The target is a peptidase from Actinomycetes, possibly a single domain of it: MPPTLPGSLTRSQFFDMLVIANARSIRKGFPSVADWEFAVEDVPPSDPAPWERQAPVLARTFTGRAGSGLKPRVVLYRIPLSVRASNRRDLAKIIRLALVDQIASALGIAPTDVDPGYDPNGF

The starting design is a 70-residue minibinder: SRAQRYLRLLIRLGTQWDSARFRKVFRRFKRWYRRNKGDLSLDDQTTLDTFIDVLNEADPEDAAADAADD

This is the structural model for those sequences.
């Protein structure tokens, strides 16, 4: 029997919406990433490299192949990021910090160059 | 559900970076939500209120378009 109530929104749909919202904002303020891909997966790969086993993987950036036309791609992991959040608005902040951290790290620049409001200690 | 269909469409338009259509659909979604909010669970209302707030804060043009009465 299908559910009798109007559709419940899934936690994954909410997460994905927050990623889209923040990515749109970052692209607008930092056009250098306008052609990057932003994607979401539930969990990181089950067979991490030995150097990856020391901490939870929250996100990754794939720079693509040289000369191939493949664009940089940032992947956020829903489950590890979601368990860090105290509430829905906190999750939105955590997602934005993760996006900015990945972009800044990939480009070798300060996070505040990507997002002037970047504050990992902000409430 | 209608809320789920709007969210899937907004996600797709967002990942395609179709900002004009995203904004148009977001405006329609906000209008639909205002009219139908009472029919949704409190958990869904909390979720959608947060989503709308984050989007409006992230892009003033999305917030202004809502206020512009098209």
């Amino acid at each position: 029997m299908p559910p009798t109530l109007p559709g419940s929104l899934t936690r994954s749909q909410f997460f994905d919406m927050l990623v889209i919202a923040n990515a749109r904002s970052i692209r607008k303020g930092f056009p250098s990433v306008a052609d990057w891909e932003f994607a979401v997966e539930d969990v990181p790969p089950s067979d991490p490299a030995p150097w990856e086993r020391q901490a939870p993987v929250l996100a990754r950036t794939f720079t693509g192949r040289a000369g191939s036309g493949l664009k940089p791609r940032v992947v956020l992991y829903r489950i590890p990021l979601s368990v860090r959040a105290s509430n829905r608005r906190d999750l939105a902040k955590i997602i934005r910090l993760a996006l900015v951290d990945q972009i800044a790290s990939a480009l070798g620049i300060a996070p505040t160059d990507v997002d002037p409001g970047y504050d990992p200690n902000g409430f | 559900s209608r809320a789920q269909r709007y969210l899937r469409l907004l996600i797709r338009l967002g990942t395609q970076w179709d900002s004009a259509r995203f904004r148009k659909v977001f405006r329609r979604f906000k209008r639909w939500y205002r009219r139908n909010k009472g029919d949704l669970s409190l958990d869904d209302q909390t979720t959608l209120d947060t989503f709308i707030d984050v989007l409006n804060e992230a892009d003033p043009e999305d917030a202004a378009a809502d206020a512009a009465d098209d």

All structures and binding effects described here are computed predictions, and none is an experimental measurement.

The site on the target has a hydrophobic middle, formed by L9, F14, M17, I20 and A21, and two positively charged flanks: R24, R27 and K28 on one helix, and R88, R89 and R96 on another. The binder meets it mainly with its first three helices. Each round mutates the best design so far, which we call the template.

Round 1 makes S19D and D44E, and predicted binding is about the same. On binder helix 2, aspartate turns a glancing contact with the target's R24 into a salt bridge. On helix 3, the longer glutamate gives up most of D44's packing against the target's L9. A gain and a loss may be cancelling, and the starting design remains the template.

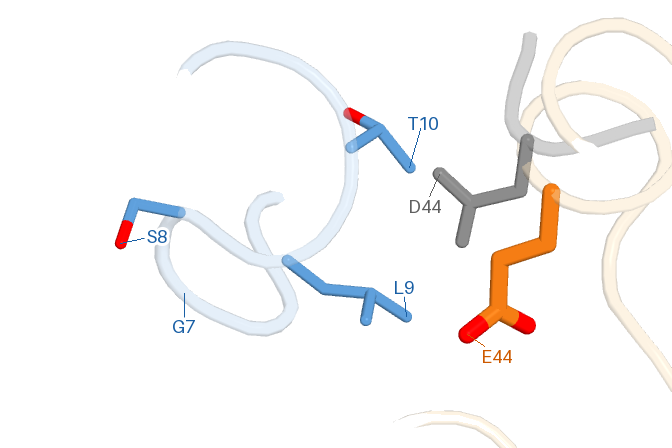
D44E beside target residues G7, S8, L9 and T10, with the old side chain in gray, the new one in orange and the target's residues in blue. These views use one predicted model apiece and draw its polar contacts as dashes; some don't hold up in repeat predictions, and the text doesn't count them.

Round 2 combines R8L, F22K and F51I, giving much weaker predicted binding. In the template, R8 only grazes the target's Q13, while F22 rests on target I20 and R24, and F51 on target M17. The variant cannot be placed reliably, so its contacts are unknown. Losing two aromatic rings and bringing a lysine toward an arginine are plausible costs.

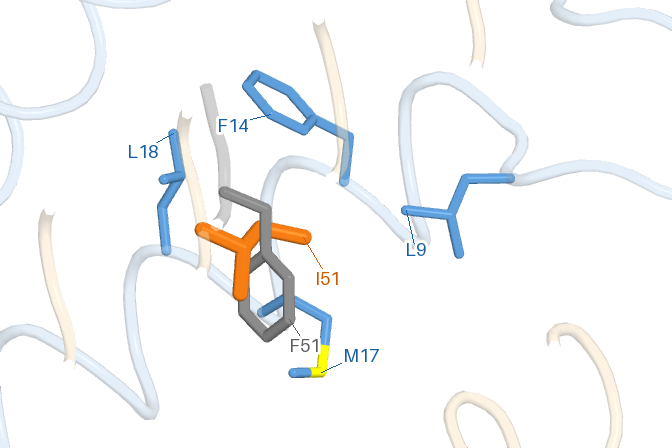
F51I near the target's L9, F14, M17 and L18.

With T50V, V54L and E57F in round 3, predicted binding is weaker. All three lie on binder helix 3, where T50 contacts target F14 and R88, V54 lightly brushes several target residues, and E57 pairs with target R89. Phenylalanine cannot keep that salt bridge, but the new binding geometry is too uncertain to say more.

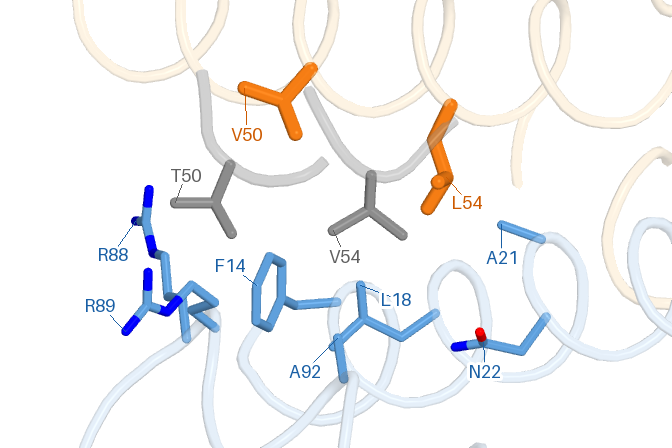
V54L and T50V among target residues F14, L18, A21, N22, R88 and R89.

Round 4 tries W17Q alone, and predicted binding is much stronger. In the loop after binder helix 1, tryptophan lies against the target's A23, R24, R27 and F38. Glutamine keeps only the R27 contact, and the binder's T15 also leaves target I20. Fewer contacts do not explain the gain, though a slimmer, neutral polar side chain may fit this edge more comfortably. W17Q enters the template.

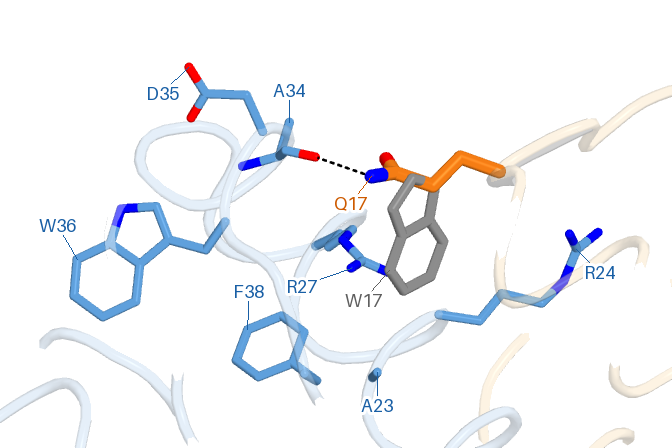
W17Q with the target's A23, R24, R27, W36 and F38.

S19Q, D44F and D59E make up round 5, where predicted binding is much weaker. Q19 hydrogen-bonds to target R24, but E59 keeps only the R24 half of D59's pairing with target R24 and K28. F44 lies on target T10 instead of L9. The binder's L7 and T47 also lose that leucine, and its Q4 loses a hydrogen bond to the target's S8 backbone. Loosening in either region could be responsible.

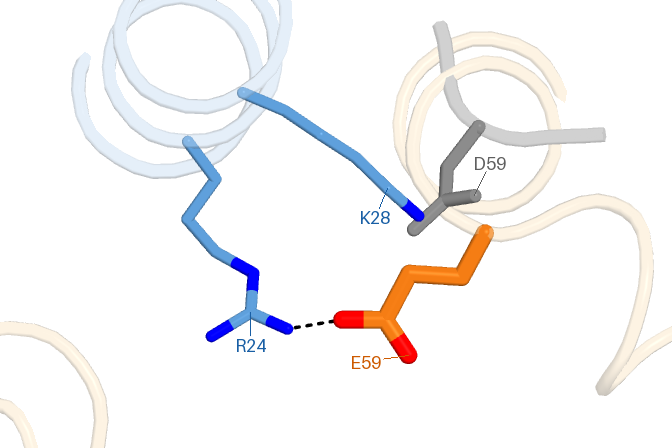
D59E next to the target's R24 and K28.

Round 6 brings I11Q, T47I and D62Y, and predicted binding comes out far weaker. In the template, I11 covers target Q13, D16 and M17, T47 touches target L9 and F14 while hydrogen-bonding to R88, and D62 pairs with target R24. No dependable arrangement emerges for the variant, but each mutation removes something potentially useful: a hydrophobic surface, a hydroxyl or a negative charge.

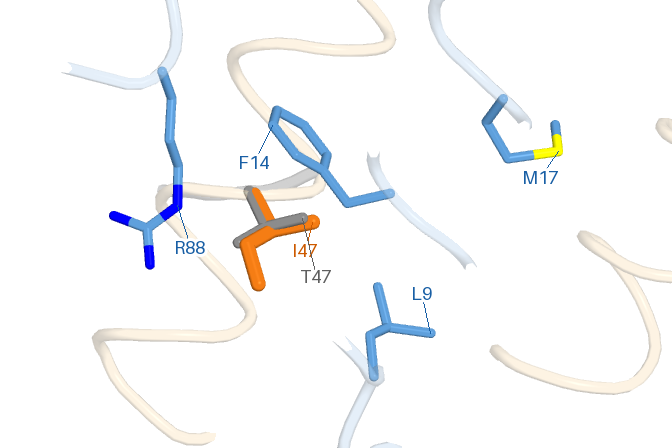
T47I among the target's L9, F14, M17 and R88.

In round 7, the single mutation Q17D makes predicted binding much weaker. Aspartate stays against the target's R27 and even adds a salt bridge to it, so the contacts do not account for the drop. Perhaps the short, charged side chain is costly to strip of water or strains the binder's loop. The template keeps glutamine.

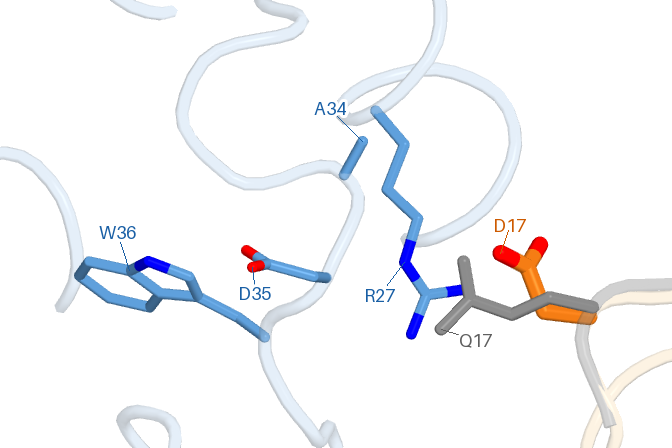
Q17D beside target residues R27, A34, D35 and W36.

Round 8 pairs R23Q with T50W, for much weaker predicted binding. Q23 removes a positive charge near the target's R24, which ought to be welcome. W50 keeps target F14 but trades R88 and R89 for L18 and A92. Along binder helix 3, F51 and L55 gain contacts, while T46 loses target R88 and L48 loses target L9. This suggests that the large ring changes how the helix sits.

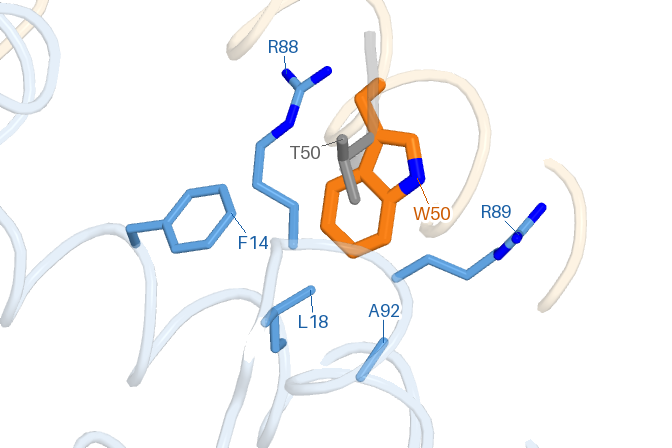
T50W with the target's F14, L18, R88, R89 and A92.

L7F, T46W and T50Q, in round 9, leave predicted binding weaker. On binder helix 1, F7 holds on to target L9 but exchanges M17 for Q13. W46 lies against target R88 as threonine does, while Q50 has no lasting contact to replace those with target F14, R88 and R89. Lost packing may outweigh a new hydrogen bond from the binder's Q17 to target R27.

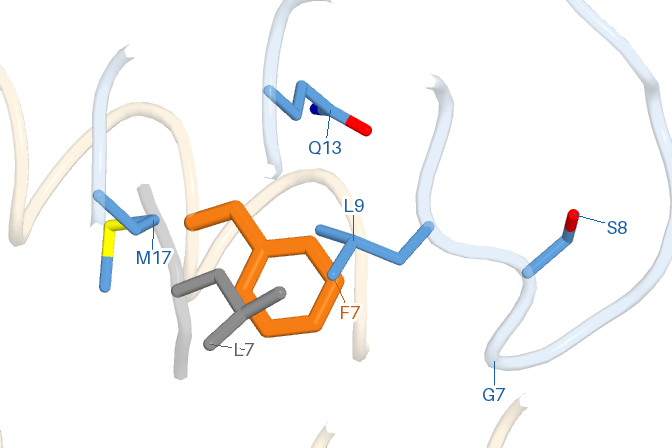
L7F near target residues L9, Q13 and M17.

Round 10 introduces L7V, K37R and T46D, and predicted binding is stronger. Valine retains target L9 and M17 and adds Q13. D46 still lies against target R88 and now forms a salt bridge with it. Neither lysine nor arginine at binder position 37 makes steady contact, so the other two mutations are likelier contributors, though neither is tested alone. All three join the template.

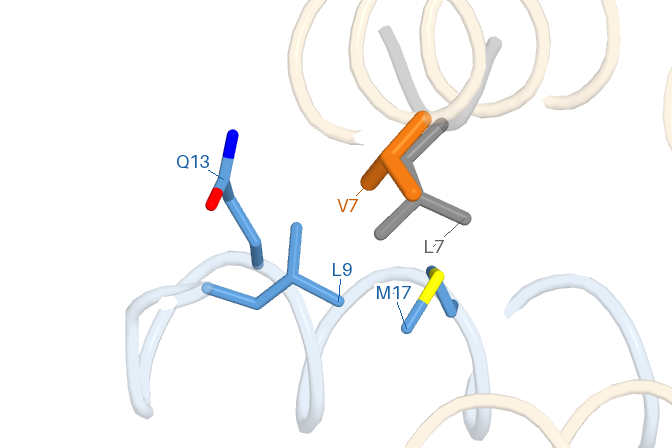
L7V near target residues L9, Q13 and M17.

Round 11 tests V7Y, I11M and T50Y, yielding weaker predicted binding. Y7 adds a hydrogen bond to target D16, M11 exchanges target Q13 for I20, and Y50 leaves target F14, R88 and R89 for L18, A92 and a hydrogen bond to N22. Meanwhile, the binder's D44 loses its hold on target L9, and D46 stops packing against target R88. The larger side chains seem to gain contacts at the expense of existing ones.

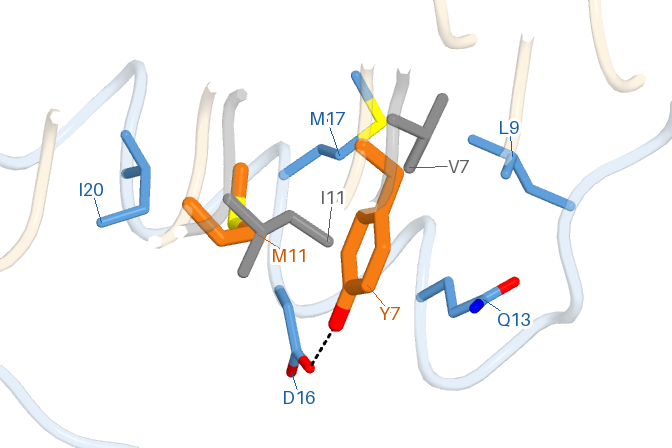
V7Y and I11M with the target's L9, Q13, D16, M17 and I20.

With S19E and L55A in round 12, predicted binding becomes stronger. Where serine hardly reaches the target's R24, glutamate lies along it and forms a salt bridge. Alanine gives up most of L55's contact with target A21, and the binder's D44 gains packing with target G7 and hydrogen bonds to S8. The charge pair may help, or the smaller residue may let helix 3 settle. Both mutations are carried forward.

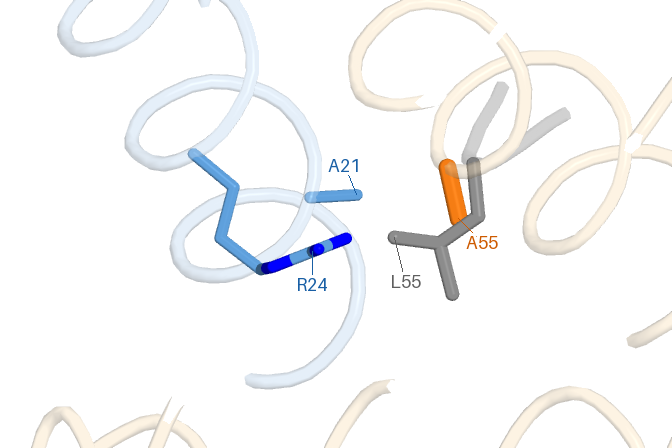
L55A beside the target's A21 and R24.

Round 13 makes D46E and T50V, with little change in predicted binding. Glutamate preserves the packing and salt bridge with target R88. Valine, close to threonine in shape, touches the same target residues, F14, R88 and R89. The template stays as it is.

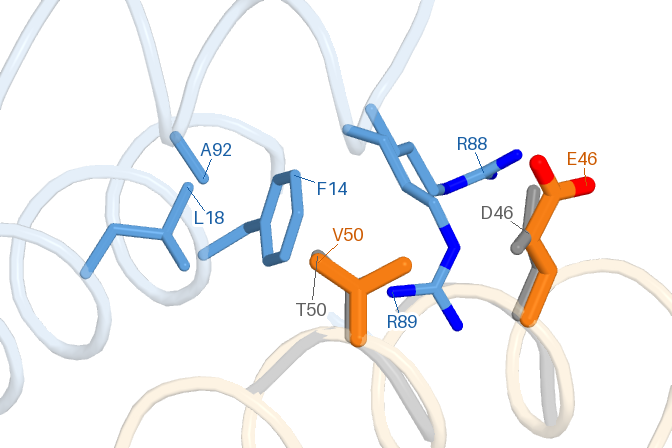
T50V and D46E among target residues F14, L18, R88, R89 and A92.

G14I, D46Y and T50D follow in round 14, and predicted binding is far weaker. Isoleucine reaches target I20 and R24 from a spot where glycine makes almost no contact. However, Y46 loses the salt bridge to target R88, and D50 only skims target L18 and R88. Despite the nearby arginines, an acid may be a poor match for a position that also covers the target's F14.

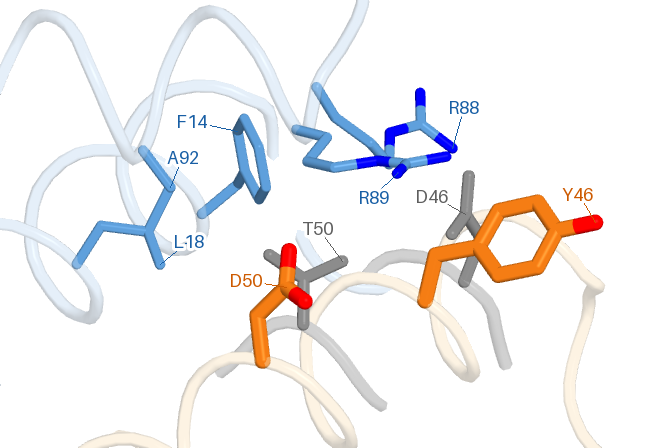
T50D and D46Y with the target's F14, L18, R88, R89 and A92.

Round 15 isolates T50V, and predicted binding is essentially unchanged. Contacts with target F14, R88 and R89 persist, suggesting that shape matters more here than the hydroxyl. It also points toward V54L or E57F as the trouble in round 3, although that round uses a different template. Threonine stays.

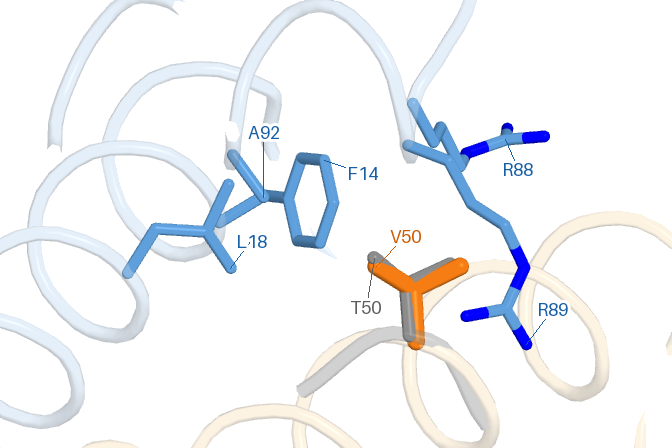
T50V near target residues F14, R88 and R89.

In round 16, F22Q and R23D give much weaker predicted binding. D23 replaces a like-charge encounter with a salt bridge to target R24, but Q22 largely loses the ring's packing against target I20 and R24. The binder's E19 also lets go of that arginine, and its Q17 leaves target R27. The new charge pair apparently cannot make up for these losses.

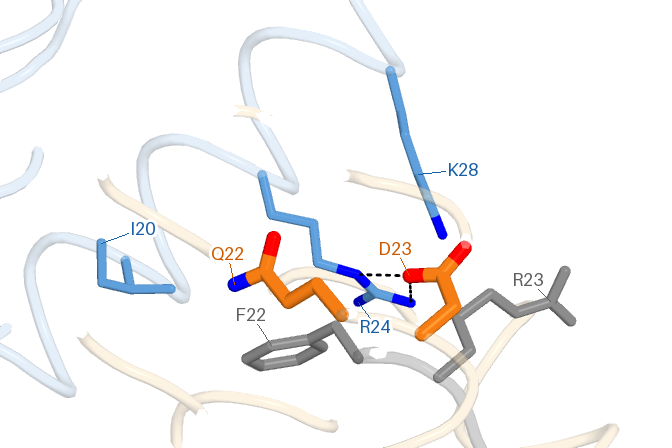
F22Q and R23D beside the target's I20, R24 and K28.

Round 17 takes D46E by itself, and predicted binding holds about level. Either acid lies against the target's R88 and pairs with it, probably because the flexible arginine accommodates both lengths. The template retains aspartate.

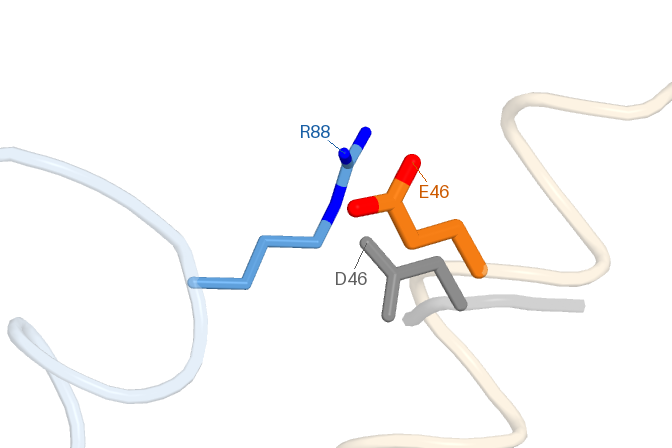
D46E next to the target's R88.

Round 18 combines A3L with D46E, leaving predicted binding about the same. Near the start of binder helix 1, alanine grazes target L9 and leucine merely grazes target G7, so the added bulk finds little to cover. E46 maintains the salt bridge to target R88. Neither mutation is kept.

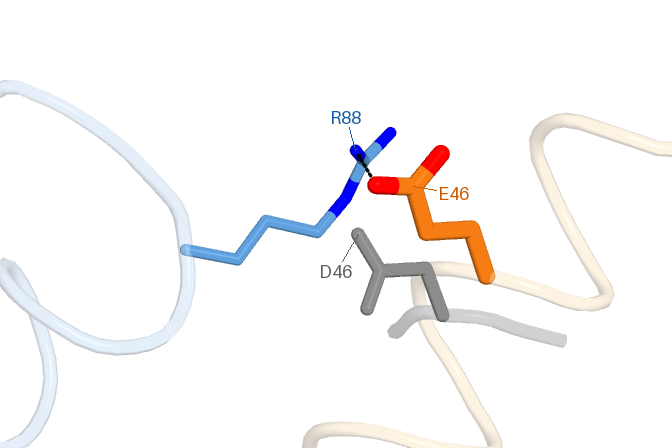
A close view of D46E with target residue R88.

The best design overall is the one from round 12, carrying L7V, W17Q, S19E, K37R, T46D and L55A, and its predicted binding is much stronger than that of the start.

Its sequence is: SRAQRYVRLLIRLGTQQDEARFRKVFRRFKRWYRRNRGDLSLDDQDTLDTFIDVANEADPEDAAADAADD

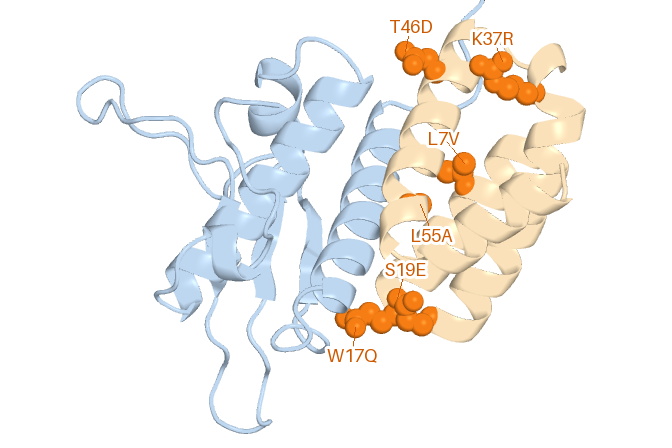
The whole final complex, with the target in pale blue, the binder in pale orange and the side chains that differ from the start as orange spheres.

For this target, the predictions favor a closely fitted hydrophobic center with acids around it. The binder's V7, I11, F22, T47, L48 and F51 cover the target's L9, F14, M17, I20 and A21. Binder position 50 suits a small branched residue, threonine or valine. Around the edge, the binder's E19 and D59 pair with target R24, and D59 with K28 as well. Binder D43 and either acid at position 46 pair with target R88, while binder D53 and E57 meet target R89 and R96. The binder's Q4 and D44 hydrogen-bond to the target loop around S8.

The clearest single preference is at binder position 17, where neutral glutamine is predicted to bind much more strongly than tryptophan or aspartate. The other cautions come from combined mutations and are less certain: avoid aromatic rings at binder positions 7 and 50, glutamine or aspartate at 50, and replacing the rings of F22 or F51. An extra salt bridge does not guarantee stronger predicted binding, so check what happens to the contacts around it.